# Side-chain changes in a nanobody designed against a Pseudomonas thioesterase

The target is a thioesterase from Pseudomonas, with the sequence: MNIPLPNGRPYEKALVKSEWIDLYGHMNMAYYVMLLDDLGHRILEQFGLGKGYTLELNCGLFTVEANLKYLREVCAGDPLRVELTPLSFDEKRLVTQVELYHDEQNYLSATMRQTAVHVNLDTRKVCPFGDEGRQRLQRMMDAYTSKDFDLSSRVSSD

The starting nanobody, numbered sequentially rather than by an antibody scheme, is: EVQLVESGGGLVQPGRSLTLSCAASGFTIINAYLGWYRQAPGKQRELVAAILDDTTYYADSVKGRFTISRDNAKNSIYLQMNSLRPEDTALYYCAIRRLGRVFMPGGPPQSYWGQGTQVTVSS

The predicted pose of the binder on its target:
């Protein structure tokens, strides 16, 4: 599959929904996981490693471990920006760092380091990436090390 | 209990159209992996079309002629088959897979299948 690369470091946006708010008035810890996983998966789809991959190749990337750090709260209506950085892959795993920012105030709200395994949907067993899967993974890794891709990332501001 | 009931098969002439339906009960099809498979005599079962959320897939042999769709309100899945050819003759099954985002040993059933509906394309 010849899937075009994003024209720069990809991100996804959302607004904090009121139904995500806990009894203390901030986004509930569980919704961080849901949001980061959902929006992170949309970023992976831009590299051909999301829903389309699963439909096309009958395999998918499924999480076996996630490490969350909660750094600064967000509230209902807050604009959010999610970024994903692939850290490494091997014959059957992908490790990513997913980051949640308050998009207007430009602070890091939370991070999720996520380990996923490659699974065949028919056997429900972990399996190696095929040639197509490895090619897409390598293209993604290479894109994130390119100078133009790095320069398109969000710039810190005072 | 999850049940899938296919309908809409039949005998048609080449070039004609059929619409297959699959009514699901016992769970919601929202966010599920939904697929149409077919098996011709003496051949392996093959994926024809699938939909997951808003993303679709079609086998090369049917691309441009078949369209998968769903109606969440009726909890039903459809396959519109246009420009039918004799090689489309097969028993057609709908399938649903419960997919989470997490891999767990001993997780939920991989898929549910209907009994199939026969499509025969001949002169």
């Amino acid at each position: 599959m010849n899937i075009p690369l994003p024209n720069g470091r990809p991100y996804e946006k959302a607004l904090v929904k009121s139904e995500w708010i806990d009894l203390y008035g901030h986004m509930n810890m569980a919704y961080y996981v849901m949001l980061l996983d959902d929006l992170g998966h949309r970023i992976l789809e831009q590299f051909g490693l999301g829903k389309g991959y699963t439909l096309e190749l009958n395999c998918g990337l499924f999480t076996v471990e996630a490490n969350l750090k909660y750094l600064r709260e967000v509230c209902a209506g807050d604009p959010l920006r999610v970024e994903l950085t692939p850290l490494s892959f091997d014959e059957k795993r992908l490790v990513t760092q997913v980051e949640l920012y308050h998009d207007e105030q430009n602070y890091l709200s939370a991070t999720m380091r996520q380990t996923a395994v490659h699974v065949n949907l028919d056997t429900r067993k972990v399996c190696p990436f095929g040639d197509e899967g490895r090619q897409r993974l390598q293209r993604m890794m290479d894109a994130y090390t390119s100078k133009d891709f790095d320069l398109s990332s969000r710039v810190s501001s005072d | 209990e999850v049940q899938l009931v296919e309908s809409g098969g039949g005998l048609v002439q080449p070039g004609r159209s059929l619409t297959l339906s699959c009514a699901a009960s016992g769970f919601t099809i929202i966010n599920a992996y939904l697929g149409w498979y077919r098996q011709a005599p003496g051949k392996q079962r093959e994926l024809v079309a699938a939909i997951l959320d808003d993303t679709t897939y079609y086998a090369d042999s049917v691309k441009g002629r078949f369209t998968i769709s769903r109606d969440n309100a009726k909890n039903s899945i459809y396959l519109q088959m246009n420009s039918l050819r004799p090689e489309d003759t097969a028993l057609y099954y709908c399938a649903i897979r419960r997919l989470g985002r997490v891999f767990m040993p001993g997780g939920p059933p991989q898929s549910y299948w209907g009994q199939g509906t026969q499509v025969t394309v001949s002169s």

All structures and binding outcomes described here are computed predictions, and none has been measured.

1. The first candidate changes binder Phe103, in CDR3, to Tyr. The phenylalanine lies against target Val64, Val117, Val119 and Val126, and its backbone hydrogen-bonds to that of Thr63. Placed in the starting design, which serves as the reference until bettered, the change leaves predicted binding about where it was and is not kept. Tyrosine retains these contacts and adds a hydrogen bond to the target's Arg124 backbone, perhaps offset by the loss of one from binder Arg101 to target Leu61.

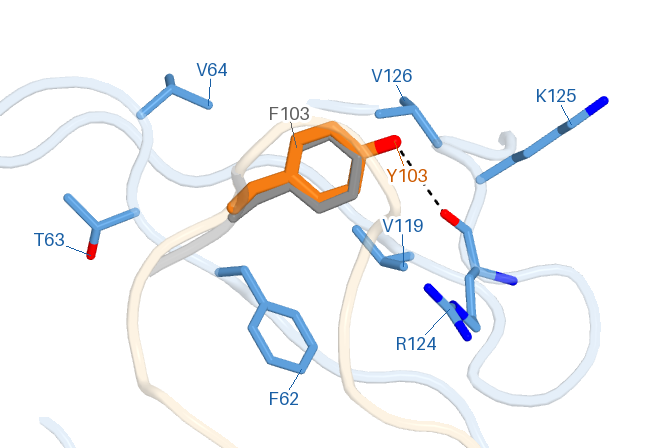
Phe103 to Tyr, with the old side chain gray, the new one orange, and target residues including Val64, Val119, Arg124 and Val126 blue. Each close-up shows one of several predicted models, with close polar atoms joined by dashes; the text follows the consensus of the predictions, so the two can differ.

2. Binder Val102, which rests on target Thr63, becomes Ala. This candidate is predicted to bind far worse and is dropped. No reliable pose emerges, so it is only an inference that the valine's methyl groups help seat CDR3 along the target strand.

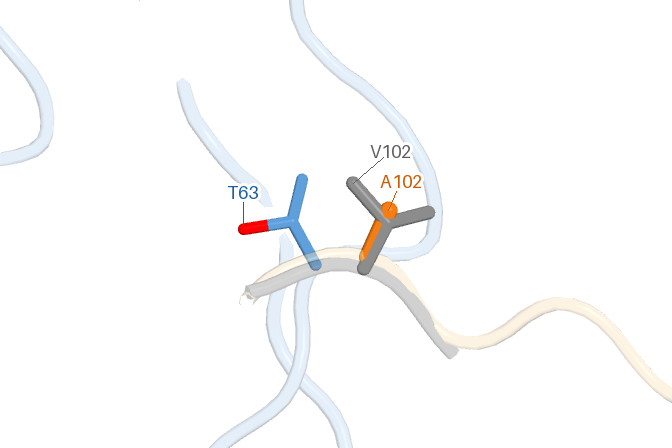
Val102 to Ala, beside target Thr63.

3. Binder Arg101 becomes Leu. The arginine forms a salt bridge with target Asp37, lies against His41, and hydrogen-bonds to Thr63 and the Leu61 backbone. The change is expected to strongly disfavor complex formation and is rejected. The nanobody cannot be placed with confidence, plausibly because leucine offers neither the charge nor the side-chain hydrogen bonds that this polar site accepts.

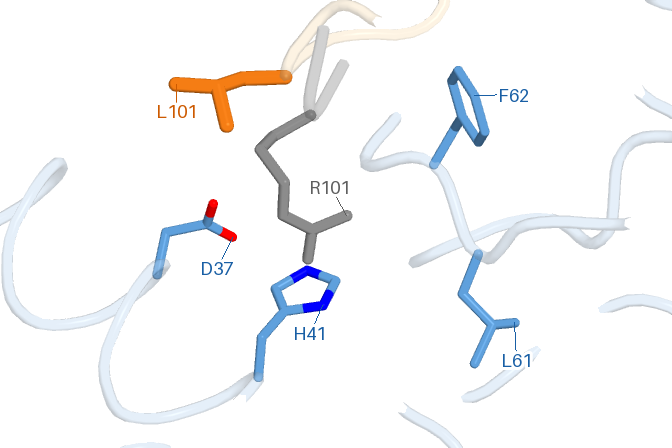
Arg101 to Leu, with target Asp37, His41, Leu61 and Phe62.

4. Binder Val102, the neighbor of target Thr63, now becomes Ile. The predicted consequence is weakened binding, so valine stays. The pose is again too uncertain to read contacts from. Since both a smaller and a larger side chain do worse, the position may require a close fit.

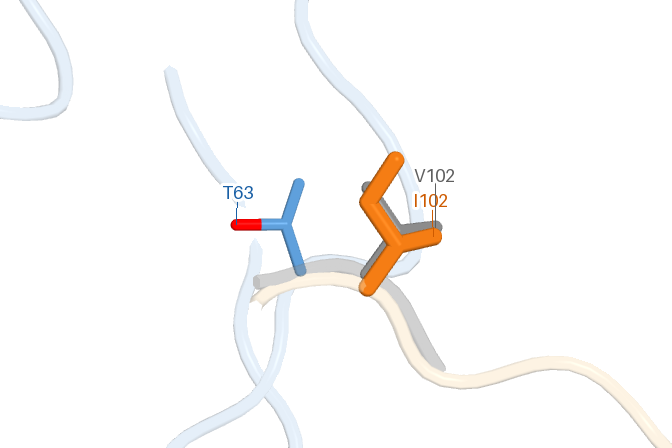
Val102 to Ile, beside target Thr63.

5. Binder Pro109, in CDR3, only grazes target Arg124 and is changed to Asn. The modelled affinity rises, and this candidate becomes the reference. Asn109 makes no stable target contact, while binder Tyr33 loses its packing against target Thr54, and binder Pro108 and Gln110 lose interactions with target Arg124. The contacts do not explain the gain.

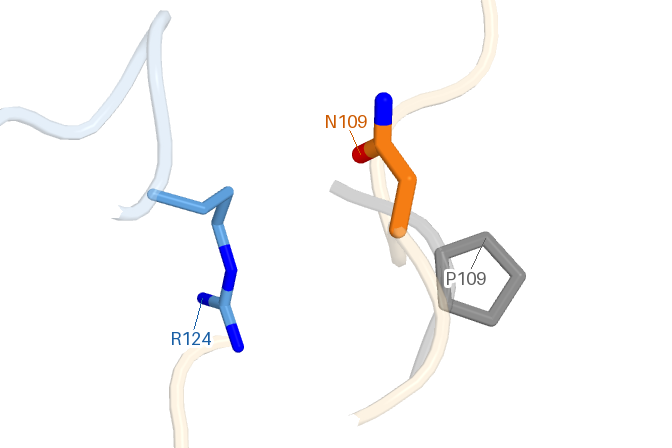
Pro109 to Asn, near target Arg124.

6. Two CDR3 changes come together, Gly100 to Ser and Met104 to Phe. The glycine brushes target Phe62, and the methionine has no lasting target contact. With both in place, the target is predicted to be engaged better than by the reference, and both are carried forward. Neither new residue adds a contact, and binder Val102 ceases to rest on target Thr63. An effect on loop shape is possible, but neither change can be credited alone.

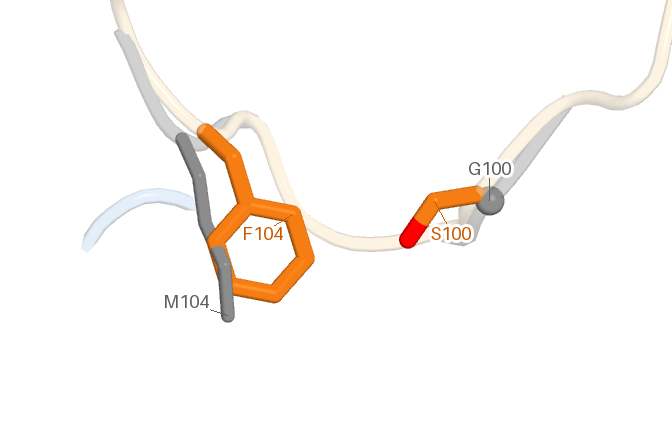
Gly100 to Ser and Met104 to Phe, with no target residue near enough to be drawn.

7. The next candidate pairs binder Leu99 to Ile with Gly107 to Leu. Leu99 sits against target Leu121, and Gly107 lightly touches target Arg124. Placed in the reference, the pair shifts predicted binding unfavorably and is discarded. The new residues make the same contacts as the old, which leaves the loss unexplained and attributable to either change.

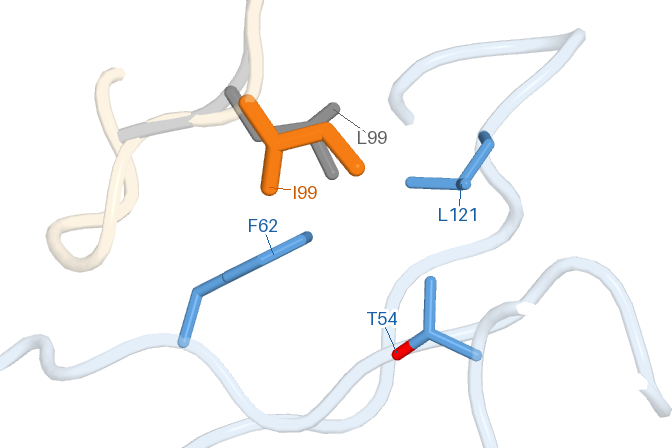
Leu99 to Ile, with target Thr54, Phe62 and Leu121.

8. Binder Phe103 to Tyr is tried in the current reference, where the ring meets target Phe62 as well as the valine cluster. The prediction is neither gain nor loss, and phenylalanine stays. Tyrosine again preserves the packing and hydrogen-bonds to the target's Arg124 backbone. The shared aromatic ring appears to be what matters, and the new bond may merely repay the cost of removing the hydroxyl from water.

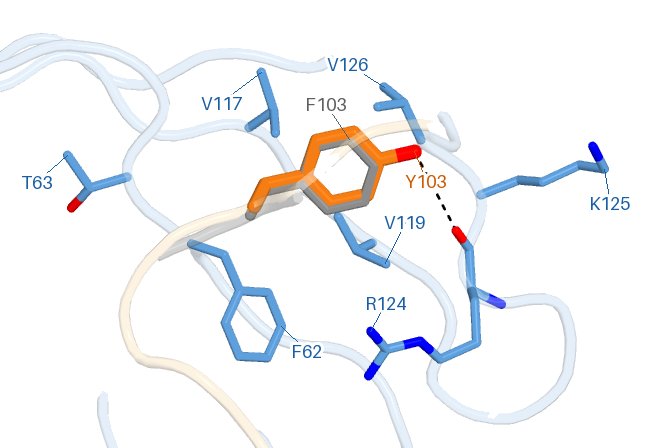
Phe103 to Tyr, with target Phe62, Val117, Val119, Arg124 and Val126.

9. Binder Arg101 to Ser is combined with Phe103 to Pro. The arginine engages target Asp37, His41 and Leu61, the phenylalanine covers Phe62 and the valines, and both pair with the Thr63 backbone. The combination is expected to heavily disfavor complex formation and is not kept. No dependable pose is found. Serine is probably too short to replace arginine, and proline lacks both an aromatic ring and a backbone NH, though their effects cannot be separated.

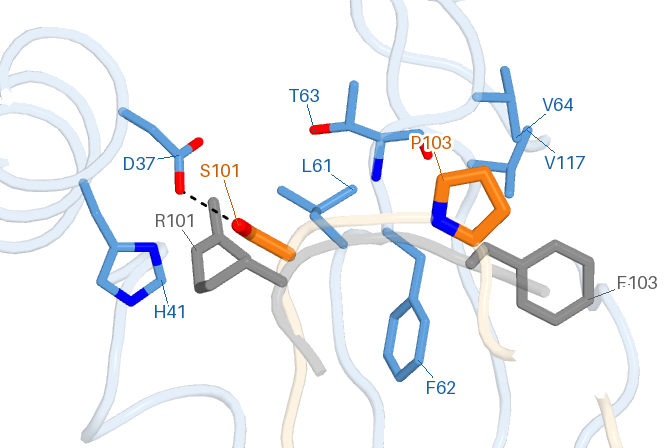
Arg101 to Ser and Phe103 to Pro, with target Asp37, His41, Phe62, Thr63 and Val64.

10. Binder Leu99, in contact with target Leu121, becomes Glu. The computed consequence is greatly weakened binding, and leucine is retained. Glutamate only skims target Phe62 and Leu121, and the salt bridge from binder Asp54 to target Lys51 disappears. A carboxylate is probably ill suited to these nonpolar neighbors.

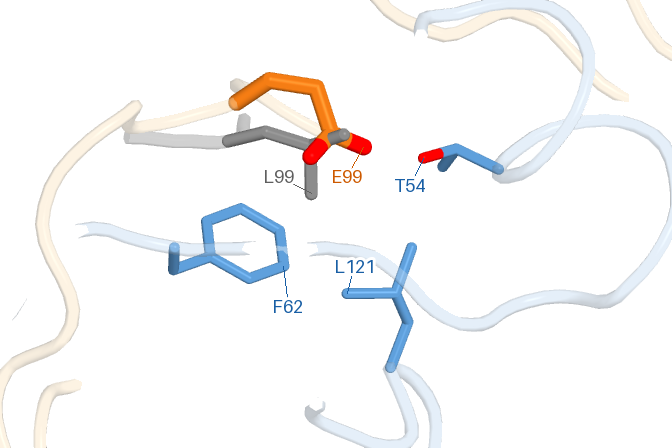
Leu99 to Glu, with target Thr54, Phe62 and Leu121.

11. In CDR2, binder Thr55 lies against the target helix at Lys51 and Leu55. With Thr55 changed to Glu, the predicted affinity falls, and the reference stands. Glutamate still touches Lys51 but loses Leu55 and comes close to target Glu45. Repulsion between like charges and reduced packing are both likely contributors.

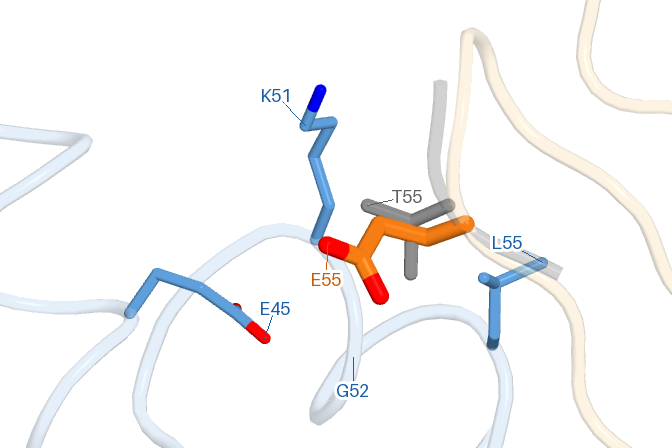
Thr55 to Glu, with target Glu45, Lys51, Gly52 and Leu55.

12. Binder Ala50, also in CDR2, scarcely reaches target Leu55 and is changed to Arg. With arginine in place, the target is predicted to be engaged far better, and this candidate becomes the reference. Arg50 lies along target Leu55 and Asn58 and hydrogen-bonds to the Leu55 backbone. Binder Tyr33 also regains its packing against target Thr54 and forms hydrogen bonds to that residue's backbone and to Asn58. The long side chain seems to complete a network at the end of the helix. This apparently outweighs the loss of binder Asp53's packing against target Lys51 and of binder Arg97's salt bridge to target Asp122.

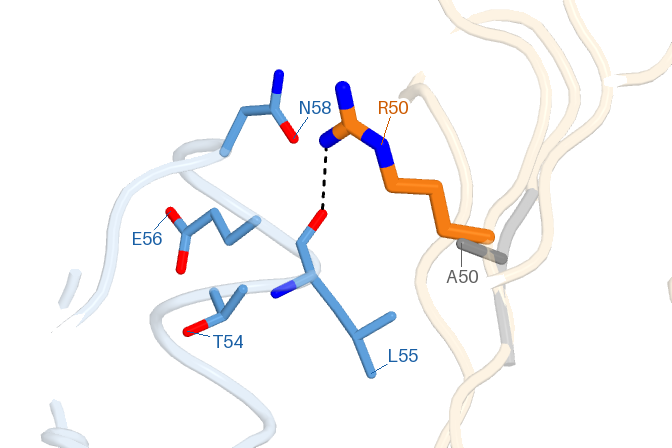
Ala50 to Arg, with target Thr54, Leu55, Glu56 and Asn58.

13. Binder Pro108 becomes Val. The proline now nestles among target Phe62, Val119, Leu121 and Arg124, with a backbone hydrogen bond to Arg124. The change leaves modelled binding essentially where it was and is not adopted. Valine reproduces all these contacts, suggesting that a compact nonpolar side chain suffices without proline's rigid ring.

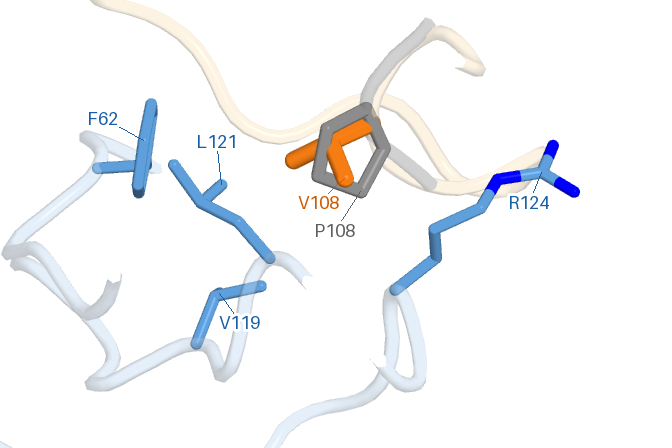
Pro108 to Val, with target Phe62, Val119, Leu121 and Arg124.

14. Binder Asp54 to Gln accompanies Phe103 to Ile. Asp54 has only marginal contact with target Lys51, whereas Phe103 spans Phe62 and the valine cluster and pairs with Thr63. The candidate is predicted to bind far worse and is dropped. Gln54 makes no stable contact, and Ile103 keeps only target Phe62 and Val119. Binder Arg101 and Thr55 also lose hydrogen bonds, although Arg97 recovers its salt bridge. Poorer coverage of the hydrophobic patch is a plausible cause, but neither change is tested alone.

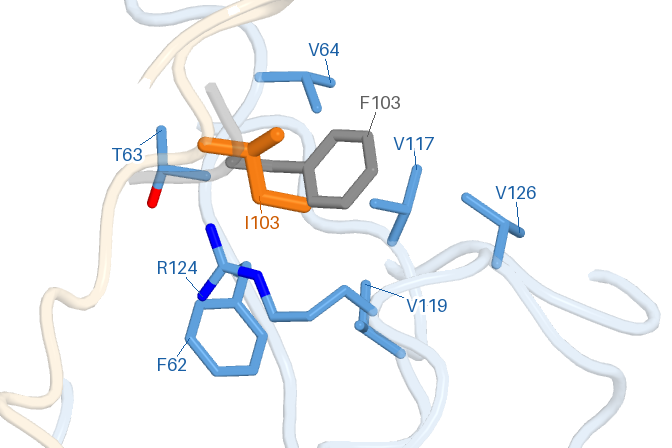
Phe103 to Ile, with target Phe62, Thr63, Val64, Val117, Val119 and Val126.

15. Binder Arg50 returns to Ala while Tyr57 changes to Asn. The arginine holds target Leu55 and Asn58, and the tyrosine leans on Leu55 and Glu56. Together the changes are expected to strongly disfavor complex formation, and they are rejected. Asn57 keeps the tyrosine's partners and hydrogen-bonds to the Leu55 backbone, but Ala50 hardly reaches the target, and binder Tyr33 and Thr55 lose their hydrogen bonds. Candidate 12 suggests that removing the arginine accounts for much of the loss, while the part played by Asn57 is unknown.

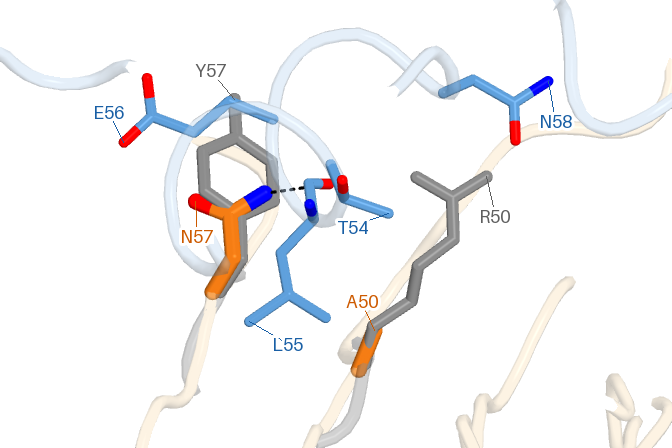
Arg50 to Ala and Tyr57 to Asn, with target Thr54, Leu55, Glu56 and Asn58.

16. Binder Tyr33 to Thr, in CDR1, is paired with Pro108 to Asp. The tyrosine contacts target Thr54, Leu55, Asn58 and Leu121, and the proline contacts Phe62, Val119, Leu121 and Arg124. The predicted consequence is much weaker binding, and neither change is kept. Thr33 merely brushes Leu55, as Asp108 does Arg124. Shortening the tyrosine and placing a charge by a nonpolar surface could each be costly, and new hydrogen bonds from binder Arg50 and Arg97 to target Asn58 evidently do not compensate.

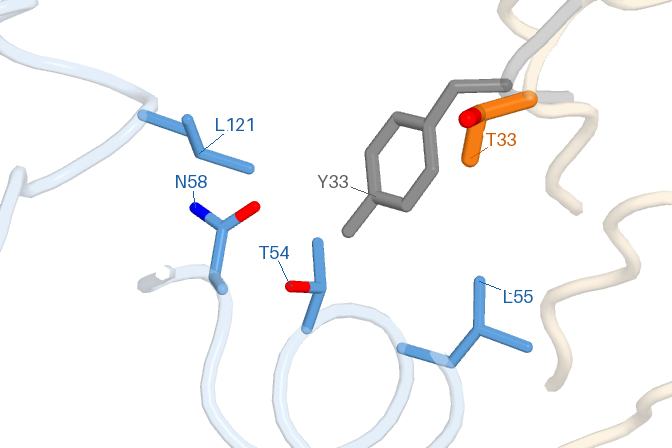
Tyr33 to Thr, with target Thr54, Leu55, Asn58 and Leu121.

17. Binder Asp53 changes to Ser and Arg101 to Tyr. The old residues form salt bridges with target Lys51 and Asp37, respectively. With both changes, the computed affinity falls sharply, and the reference stands. Ser53 only grazes Lys51. Tyr101 still lies against target Asp37 and His41, pairs with the Thr63 backbone and gains a hydrogen bond to Asp38, while binder Pro108 loses much of its contact. Losing both salt bridges probably matters, although their shares cannot be separated.

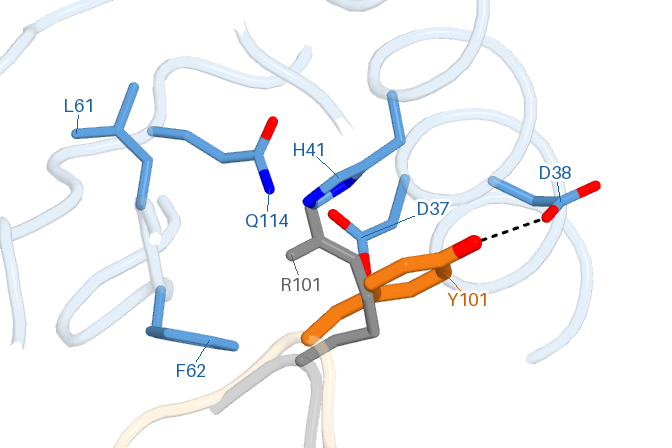
Arg101 to Tyr, with target Asp37, Asp38, His41 and Leu61.

The best design overall is candidate 12, which carries Ala50 to Arg, Gly100 to Ser, Met104 to Phe and Pro109 to Asn. It is predicted to bind far better than the starting nanobody, through a confidently modelled interface.

Its sequence is: EVQLVESGGGLVQPGRSLTLSCAASGFTIINAYLGWYRQAPGKQRELVARILDDTTYYADSVKGRFTISRDNAKNSIYLQMNSLRPEDTALYYCAIRRLSRVFFPGGPNQSYWGQGTQVTVSS

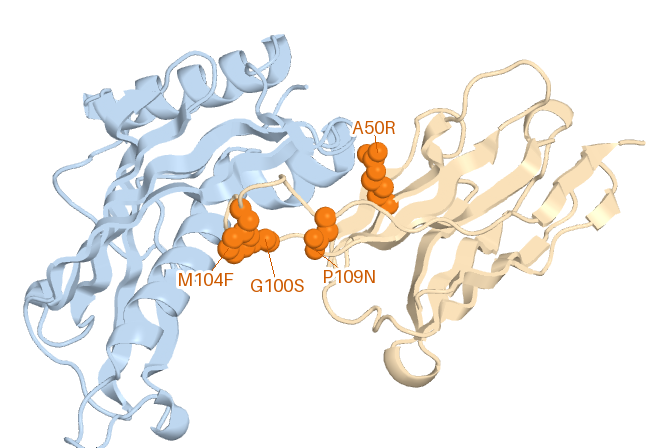
The whole final complex, with the target pale blue, the binder pale orange, and side chains that differ from the start as orange spheres.

The predictions favor a binder whose CDR3 pairs with the target strand at Thr63 and matches the chemistry around it. They favor arginine at binder position 101, facing target Asp37 and His41, valine at 102, and an aromatic ring, Phe or Tyr, at 103 over the valine cluster. The nonpolar surface around target Leu121 suits leucine at binder position 99 and proline or valine at 108. Asn109 and the pairing of Ser100 with Phe104 are also favored in the binder, for reasons the contacts do not reveal.

At the target's Thr54, Leu55 and Asn58, the predictions favor large side chains that both pack and hydrogen-bond, as binder Arg50 and Tyr33 do. Binder Leu52, Asp53, Thr55 and Tyr57 complete the contact with this helix. The predictions argue against glutamate at binder position 99, beside nonpolar residues, or at 55, near target Glu45, and against resizing Val102 or removing the charge of Arg101. Nonaromatic residues at 33 and 103 and aspartate at 108 also appear unfavorable, though that evidence comes only from paired changes.